Designing a minibinder against a TfoX domain-containing protein

The site on this TfoX domain-containing protein from Bacteroidota poses a problem of mixed chemistry. Its largely helical surface sets nonpolar side chains among amides, hydroxyls and charges, so a binder must cover the former while leaving the latter with partners or access to water.

Target sequence: MMKMNELPNIGSELAKRLESAGFGTVESLKEAGSRQVFQALNAMDPSVCINTLYALEGAVRNIRWHSLSLEDKRDLNEFFKLVKSSTRVR

Starting design, a 91-residue minibinder: MKSVEEVRKELIEMAQEIKKEIELKYKGAEVSAVLYLSKRYNAFFLNIAIKLKNGKKPKVRAFTLKVEEKNYDSLEELREEFLKFIEEKLQ

A model of the two together, with the target as the first chain:
Amino acid sequence: MMKMNELPNIGSELAKRLESAGFGTVESLKEAGSRQVFQALNAMDPSVCINTLYALEGAVRNIRWHSLSLEDKRDLNEFFKLVKSSTRVR
Amino acid sequence: MKSVEEVRKELIEMAQEIKKEIELKYKGAEVSAVLYLSKRYNAFFLNIAIKLKNGKKPKVRAFTLKVEEKNYDSLEELREEFLKFIEEKLQ
Repeated sequence: MMKMNELPNIGSELAKRLESAGFGTVESLKEAGSRQVFQALNAMDPSVCINTLYALEGAVRNIRWHSLSLEDKRDLNEFFKLVKSSTRVR
Repeated sequence: MKSVEEVRKELIEMAQEIKKEIELKYKGAEVSAVLYLSKRYNAFFLNIAIKLKNGKKPKVRAFTLKVEEKNYDSLEELREEFLKFIEEKLQ
């Protein structure tokens, strides 16, 4: 079983936040995917930034986040904007 | 079969209904929803995050509903199943 601290991009502070949001295992993180997890983190702390979303996606894929393609980063940024503009159901 | 725009409207309504249901059952709950259409997966994704009061430390749970073309004519069943799953996980 892979430990949370063995994933790329996930430091101790982010790991604590993930546990608080209900994603305390690598399996739960990978099942949920970066977008679901990011939305939960944003609900806890609206100041969470785009780099966290990149870090989460890289972690799900077992890669460093700077290795994400430009297309992947663009898609994640579009989701990030939706989250920041849709903090309430409209 | 329903159009993409009809499904989008129904999913927005579904999100509003789920928000109301959760807020009625859980005093002080905050619900946020994001709906997006993924070209890569040819599917809508409805992401729901629920923040519950839990003493000093709020409890947050998040959920995703994937809606593919095969689901377009059964959205009411999906809503019922999704809400049941959410309520089960909030216990």

All structures here are computed, and every effect on binding is a prediction drawn from them rather than a measurement. Each round modifies the parent, the best design so far.

Round 1. A49N replaces the binder's Ala49, which rests against target Gln39 from the second strand. Grafting it onto the parent is predicted to loosen the grip on the target greatly. No reliable pose emerges, perhaps because the spot is too tight for a larger, polar side chain. The parent stays.

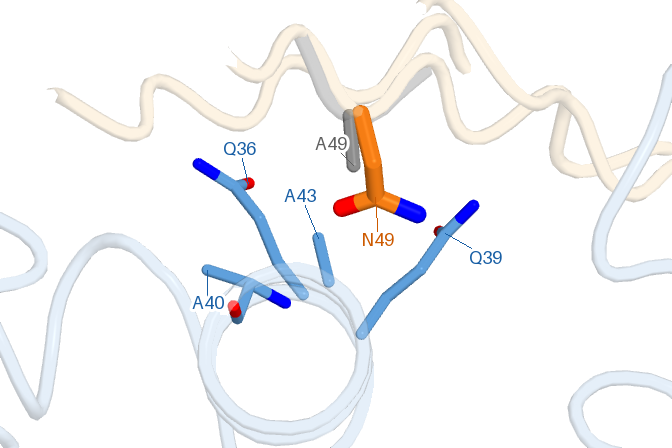
A49N overlaid on the parent's pose near target Gln36, Gln39, Ala40 and Ala43, with the old side chain gray, the new one orange and target residues blue. These views use one predicted model apiece and draw its polar contacts as dashes; some don't hold up in repeat predictions, and the text doesn't count them.

Round 2. I48T changes the binder's Ile48, a second-strand residue that only grazes target Gln39. Relative to the parent, the predicted association is about the same. Threonine grazes Gln39 too, while binder Gln16 loses its packing on target Val89, suggesting that neither contact matters much. The substitution is not kept.

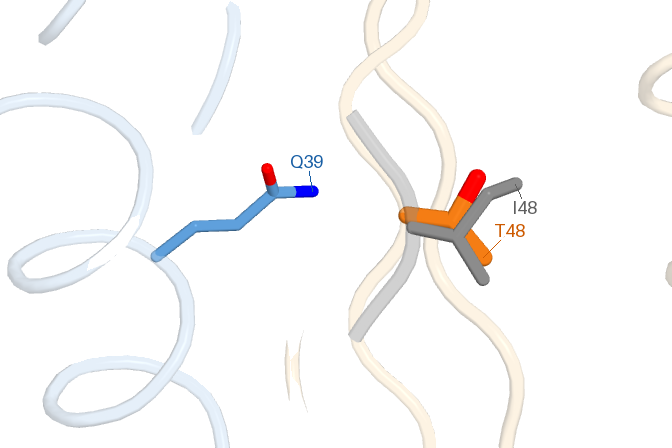
I48T beside target Gln39.

Round 3. Q16K, Y36F, R40Y and K57R come together. Binder Gln16, in the first helix, packs on target Val89, and first-strand Tyr36 lies against target Arg35, Phe79 and Leu82. In the binder's loops, Arg40 pairs with target Asp72 but sits near the like-charged Arg61, and Lys57 brushes target Ser20. The set is predicted to be strongly affinity-reducing and is dropped. Without a dependable pose, the lost tyrosine hydroxyl and the lost salt bridge are only suspects.

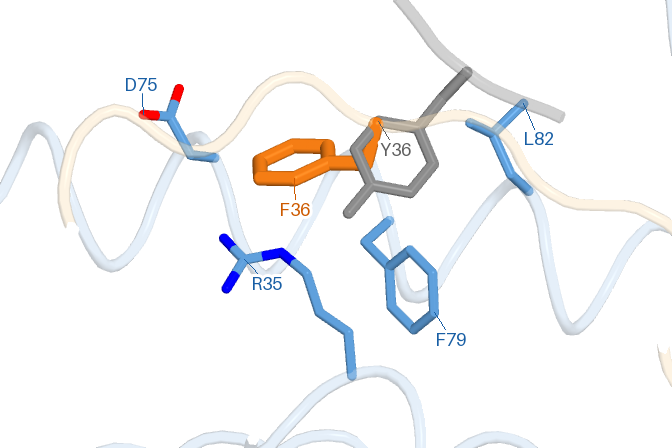
Y36F with target Arg35, Asp75, Phe79 and Leu82.

Round 4. L35E and Y36G alter neighbors on the binder's first strand: Leu35, which skims target Leu82, and Tyr36, which covers it along with Arg35 and Phe79. Adding the pair greatly loosens the modelled grip, and the parent stands. The binder has no settled placement. Removing the ring could uncover the nonpolar patch, while glutamate could disturb the strand's packing.

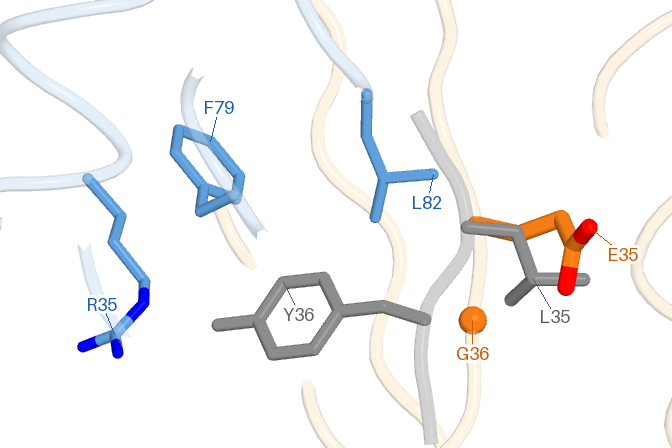
Y36G and L35E overlaid on the parent's pose near target Arg35, Phe79 and Leu82.

Round 5. R40Y removes the binder's charge near target Asp72 and Arg61. A62G trims third-strand Ala62, which packs on target Ala40 and hydrogen-bonds through the backbone to target Gln36. The predicted association is weaker than the parent's, so both are discarded. Binder Tyr40 finds no lasting contact and Gly62 hardly reaches Gln36; either loss could explain the decline.

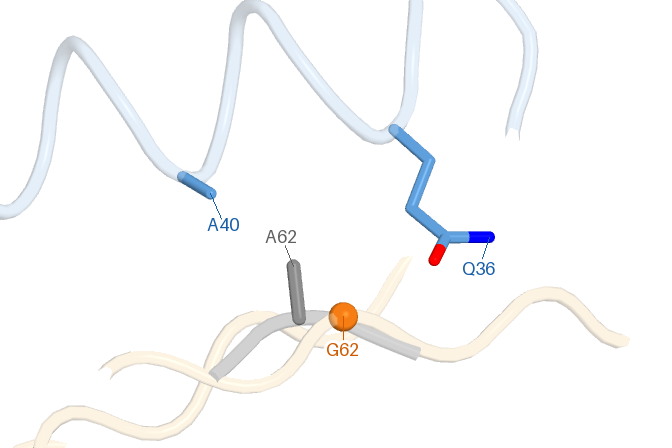
A62G with target Gln36 and Ala40.

Round 6. V34M, Y36I, A49Y and T64L span the binder's sheet. Val34 packs on target Phe79, Leu82 and Val83, Tyr36 shares that patch, Ala49 meets target Gln39, and Thr64 hydrogen-bonds to target Gln36. The computed effect is sharply affinity-reducing, with no credible pose, and the set is abandoned. Crowding at position 49 would fit round 1, but the other changes may contribute.

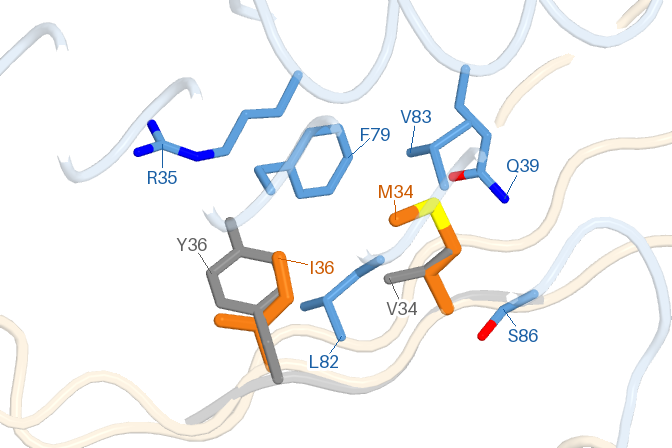
V34M and Y36I overlaid on the parent's pose near target Arg35, Phe79, Leu82 and Val83.

Round 7. V34T, L35A, I48P and A49T change the binder's Val34 and Leu35, near target Leu82, and its Ile48 and Ala49, near target Gln39. Together they are expected to loosen the grip severely, and none is retained. The complex cannot be modelled with confidence. A hydroxyl on the nonpolar patch, a proline within a strand and added bulk at position 49 are all plausible causes.

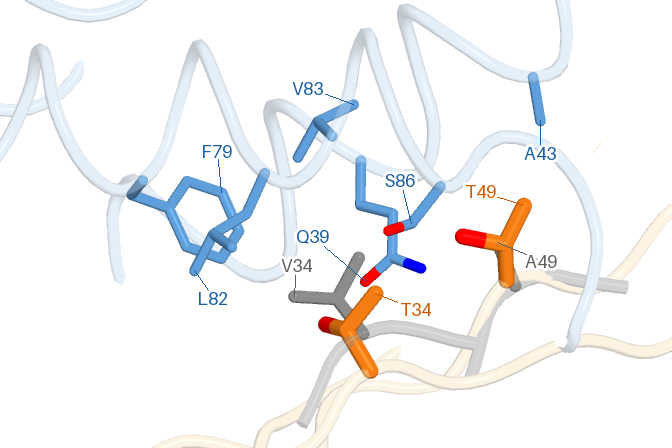
V34T and A49T overlaid on the parent's pose near target Gln39, Phe79, Leu82 and Val83.

Round 8. A62T acts alone on the binder's Ala62, which contacts target Gln36 and Ala40. Relative to the parent, it strengthens the predicted association and is carried forward. Thr62 hydrogen-bonds to Gln36 and packs on both residues, so its hydroxyl and methyl probably suit this half-polar spot. Elsewhere, binder Ser32 gains a hydrogen bond to target Ser86, binder Arg40 is no longer close to target Arg61, and binder Thr64 loses its bond to Gln36.

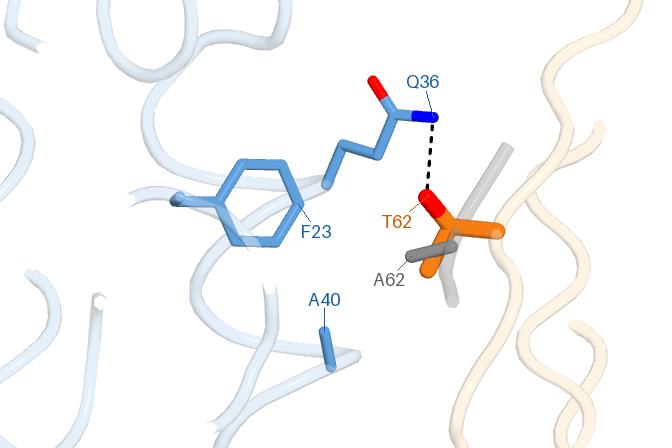
A62T with target Phe23, Gln36 and Ala40.

Round 9. A15G changes the binder's Ala15, a first-helix residue with no stable target contact. S32Q lengthens first-strand Ser32, which hydrogen-bonds to target Gln39 and Ser86. The pair is predicted to be affinity-enhancing and joins the parent. Gln32 keeps the bonding to Gln39, reaches the backbone of target Val83, and packs on Val83 and Ser86. Binder Thr64 regains its bond to target Gln36, while binder Asn47 loses a backbone bond to Gln39. Gly15 makes no steady contact, so glutamine's reach is the likelier cause, though it is not tested alone.

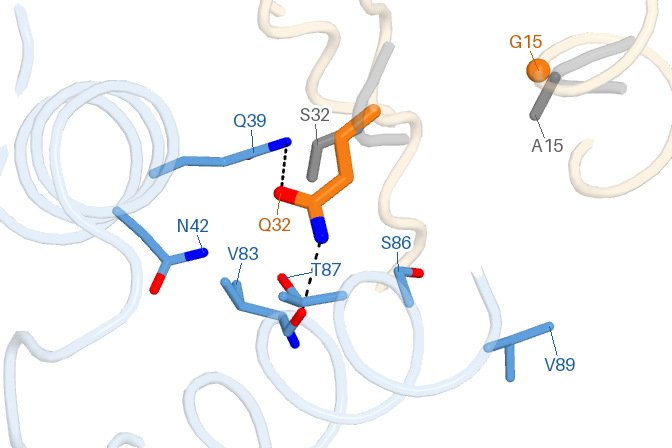
S32Q and A15G, with target Gln39, Val83, Ser86 and Thr87.

Round 10. Q32M and Y36R replace the binder's Gln32, bonded to target Gln39 and Val83, and its Tyr36, packed on target Arg35 and Phe79. Grafting them onto the parent loosens the predicted grip markedly, so they are set aside. No trustworthy pose remains. Methionine lacks the amide's hydrogen-bonding groups, and arginine may be repelled by Arg35.

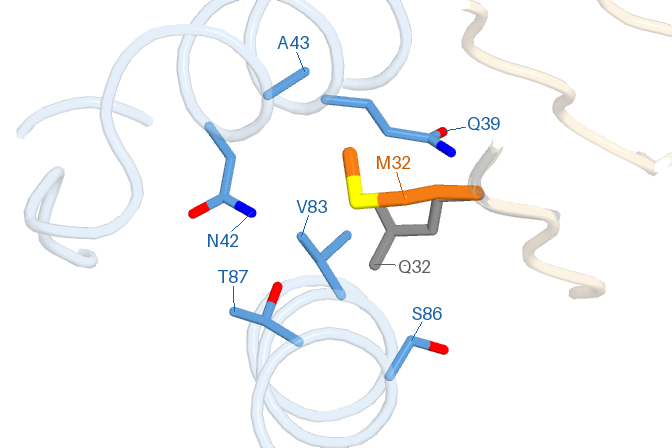
Q32M overlaid on the parent's pose near target Gln39, Val83 and Ser86.

Round 11. L35M, N47G, A49F and K51D arrive together. Binder Leu35 skims target Leu82. On the second strand, Asn47 lightly touches target Arg35, Gln36, Gln39 and Phe79, Ala49 packs on Gln39, and Lys51 hydrogen-bonds to the backbone of target Ala43. The modelled association is far weaker, its pose is uncertain, and the parent holds. Phenylalanine may crowd Gln39, and aspartate cannot donate lysine's hydrogen bond.

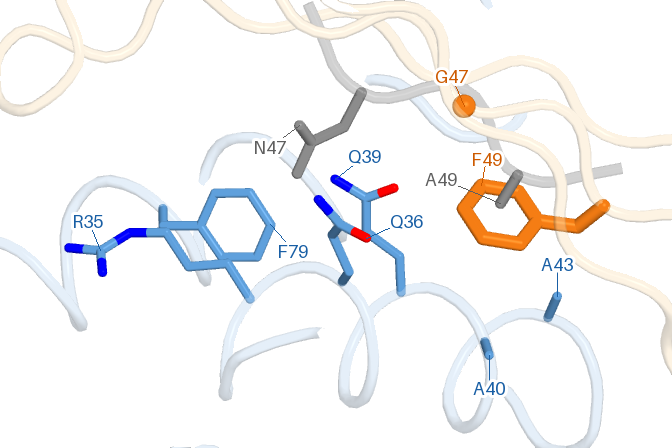
A49F and N47G with target Arg35, Gln36, Gln39 and Phe79.

Round 12. E68P changes the binder's Glu68, a loop residue without a persistent target contact. It is predicted to be essentially affinity-neutral and is not adopted. Proline makes no steady contact either, and the loop apparently tolerates its rigidity.

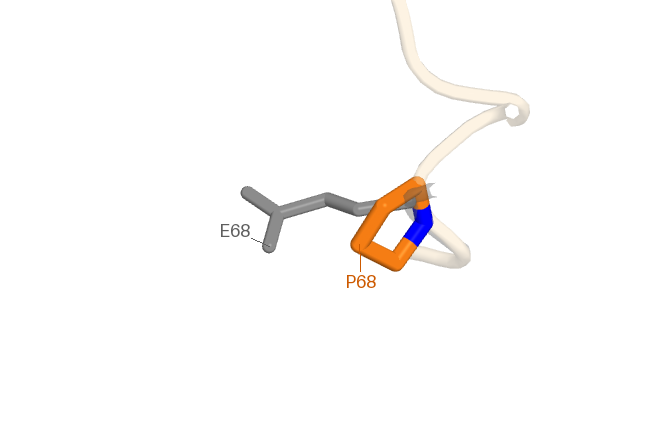
E68P, with no target residue near enough to draw.

Round 13. The substitutions are Q32W, L35M, Y36M and K51E. Binder Gln32 and Lys51 bond to the target backbone at Val83 and Ala43 respectively, Leu35 skims target Leu82, and Tyr36 lies on target Arg35 and Phe79. Their addition is predicted to loosen the grip greatly, and the parent is unchanged. No convincing pose is found. Losing the glutamine amide, the lysine amine or the tyrosine ring could each be responsible.

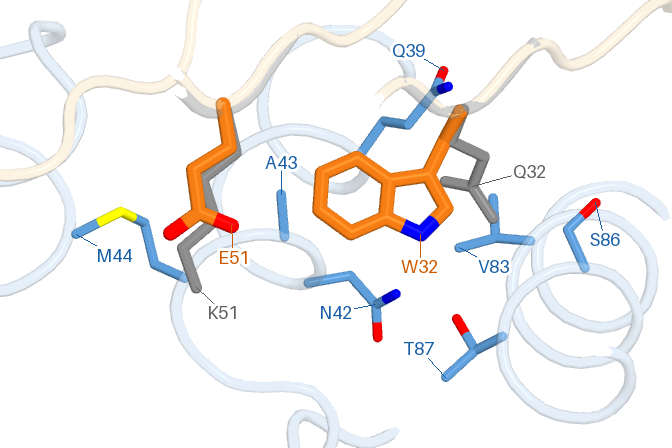
Q32W and K51E overlaid on the parent's pose near target Gln39, Ala43, Val83 and Ser86.

Round 14. L35F, R40N, V60S and T62Y are combined. Binder Leu35 grazes target Leu82, and Arg40 again lies near target Arg61. On the third strand, Val60 covers target Ala40, Ala43 and Met44, while Thr62 packs on target Gln36 and Ala40. The computed association falls far below the parent's, and the set is discarded. With no firm pose, one can only infer that serine covers the nonpolar patch poorly or that tyrosine overfills position 62.

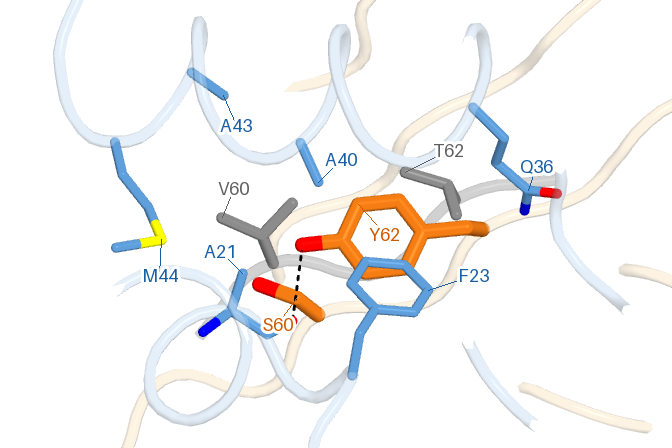
T62Y and V60S with target Gln36, Ala40, Ala43 and Met44.

Round 15. V4K, A33P, T64S and F85K come together. The binder's helical Val4 and Phe85 have no steady target contact, first-strand Ala33 brushes target Ser86, and Thr64 hydrogen-bonds to target Gln36. The set is predicted to be affinity-enhancing and is carried forward. Ser64 now packs on Gln36, Pro33 still only brushes Ser86, and neither new lysine engages the target. Binder Lys39 gains a salt bridge to target Asp75, and binder Lys51 gains packing on target Ala43. A small shift in seating may be responsible, but the contacts do not single out a substitution.

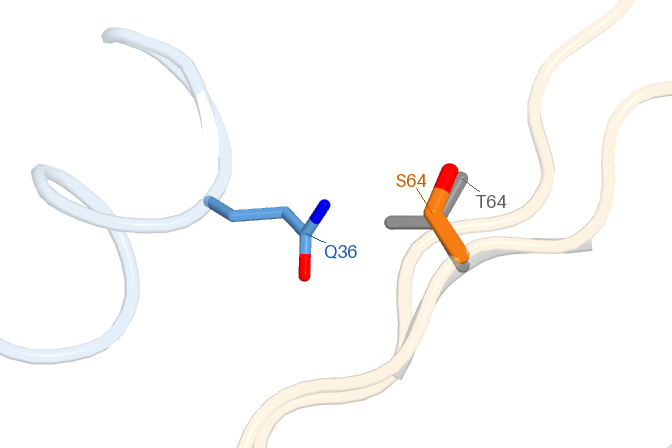
T64S beside target Gln36.

Round 16. Q32D and N47G replace binder residues that hydrogen-bond to target Gln39, with Gln32 also bonding to the Val83 backbone. T62Y and S64T replace binder residues that pack on target Gln36. Grafting all four onto the parent greatly loosens the predicted grip, and they are dropped. No pose is reliable. Aspartate is shorter than glutamine and lacks its donor, glycine has no side chain to offer, and tyrosine may again be too large.

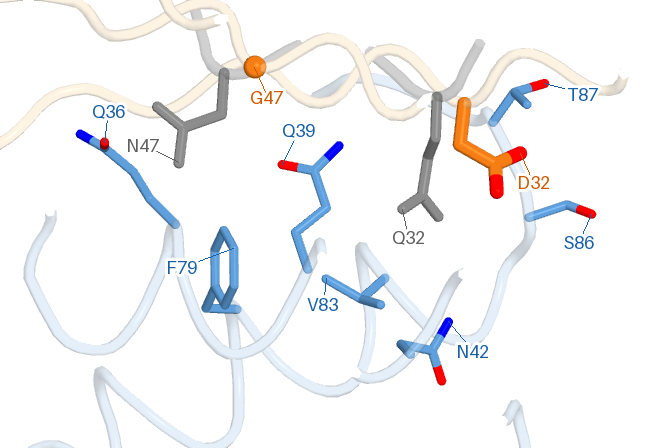
Q32D and N47G with target Gln36, Gln39, Val83 and Ser86.

The best design is the one from round 15, carrying V4K, A15G, S32Q, A33P, A62T, T64S and F85K. Its interface is modelled with confidence, and it is predicted to bind far better than the start.

Final sequence: MKSKEEVRKELIEMGQEIKKEIELKYKGAEVQPVLYLSKRYNAFFLNIAIKLKNGKKPKVRTFSLKVEEKNYDSLEELREEFLKKIEEKLQ

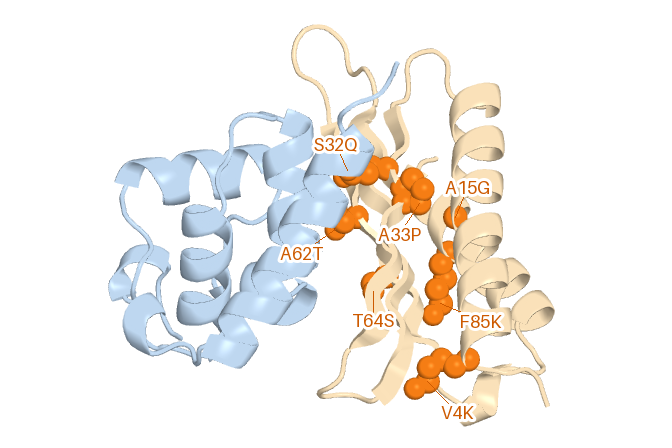
The final complex, with the target pale blue, the binder pale orange and the side chains that differ from the start as orange spheres.

Against this target, the predictions favor a binder sheet that pairs close nonpolar packing with well-placed hydrogen bonds. Binder Val34 and Tyr36 cover the patch around target Phe79, and binder Val60 and Pro58 cover the one around target Met44. Target Gln39 is met by a small residue, binder Ala49, and by the amides of binder Gln32 and Asn47, with Gln32 long enough to reach the target's Val83 backbone. Target Gln36 suits compact hydroxyl-bearing residues, binder Thr62 and Ser64. At the edges, binder Lys51 bonds to the target's Ala43 backbone and binder Lys39 pairs with target Asp75.

The firmest lessons, each from a lone substitution, are to prefer threonine over alanine at binder position 62 and to keep alanine rather than asparagine at 49. More tentatively, since these changes come only in combinations, the predictions argue against large rings at 49 or 62, acids at 51, polar replacements for Val34 or Val60, and giving up Tyr36 or the amide of Gln32.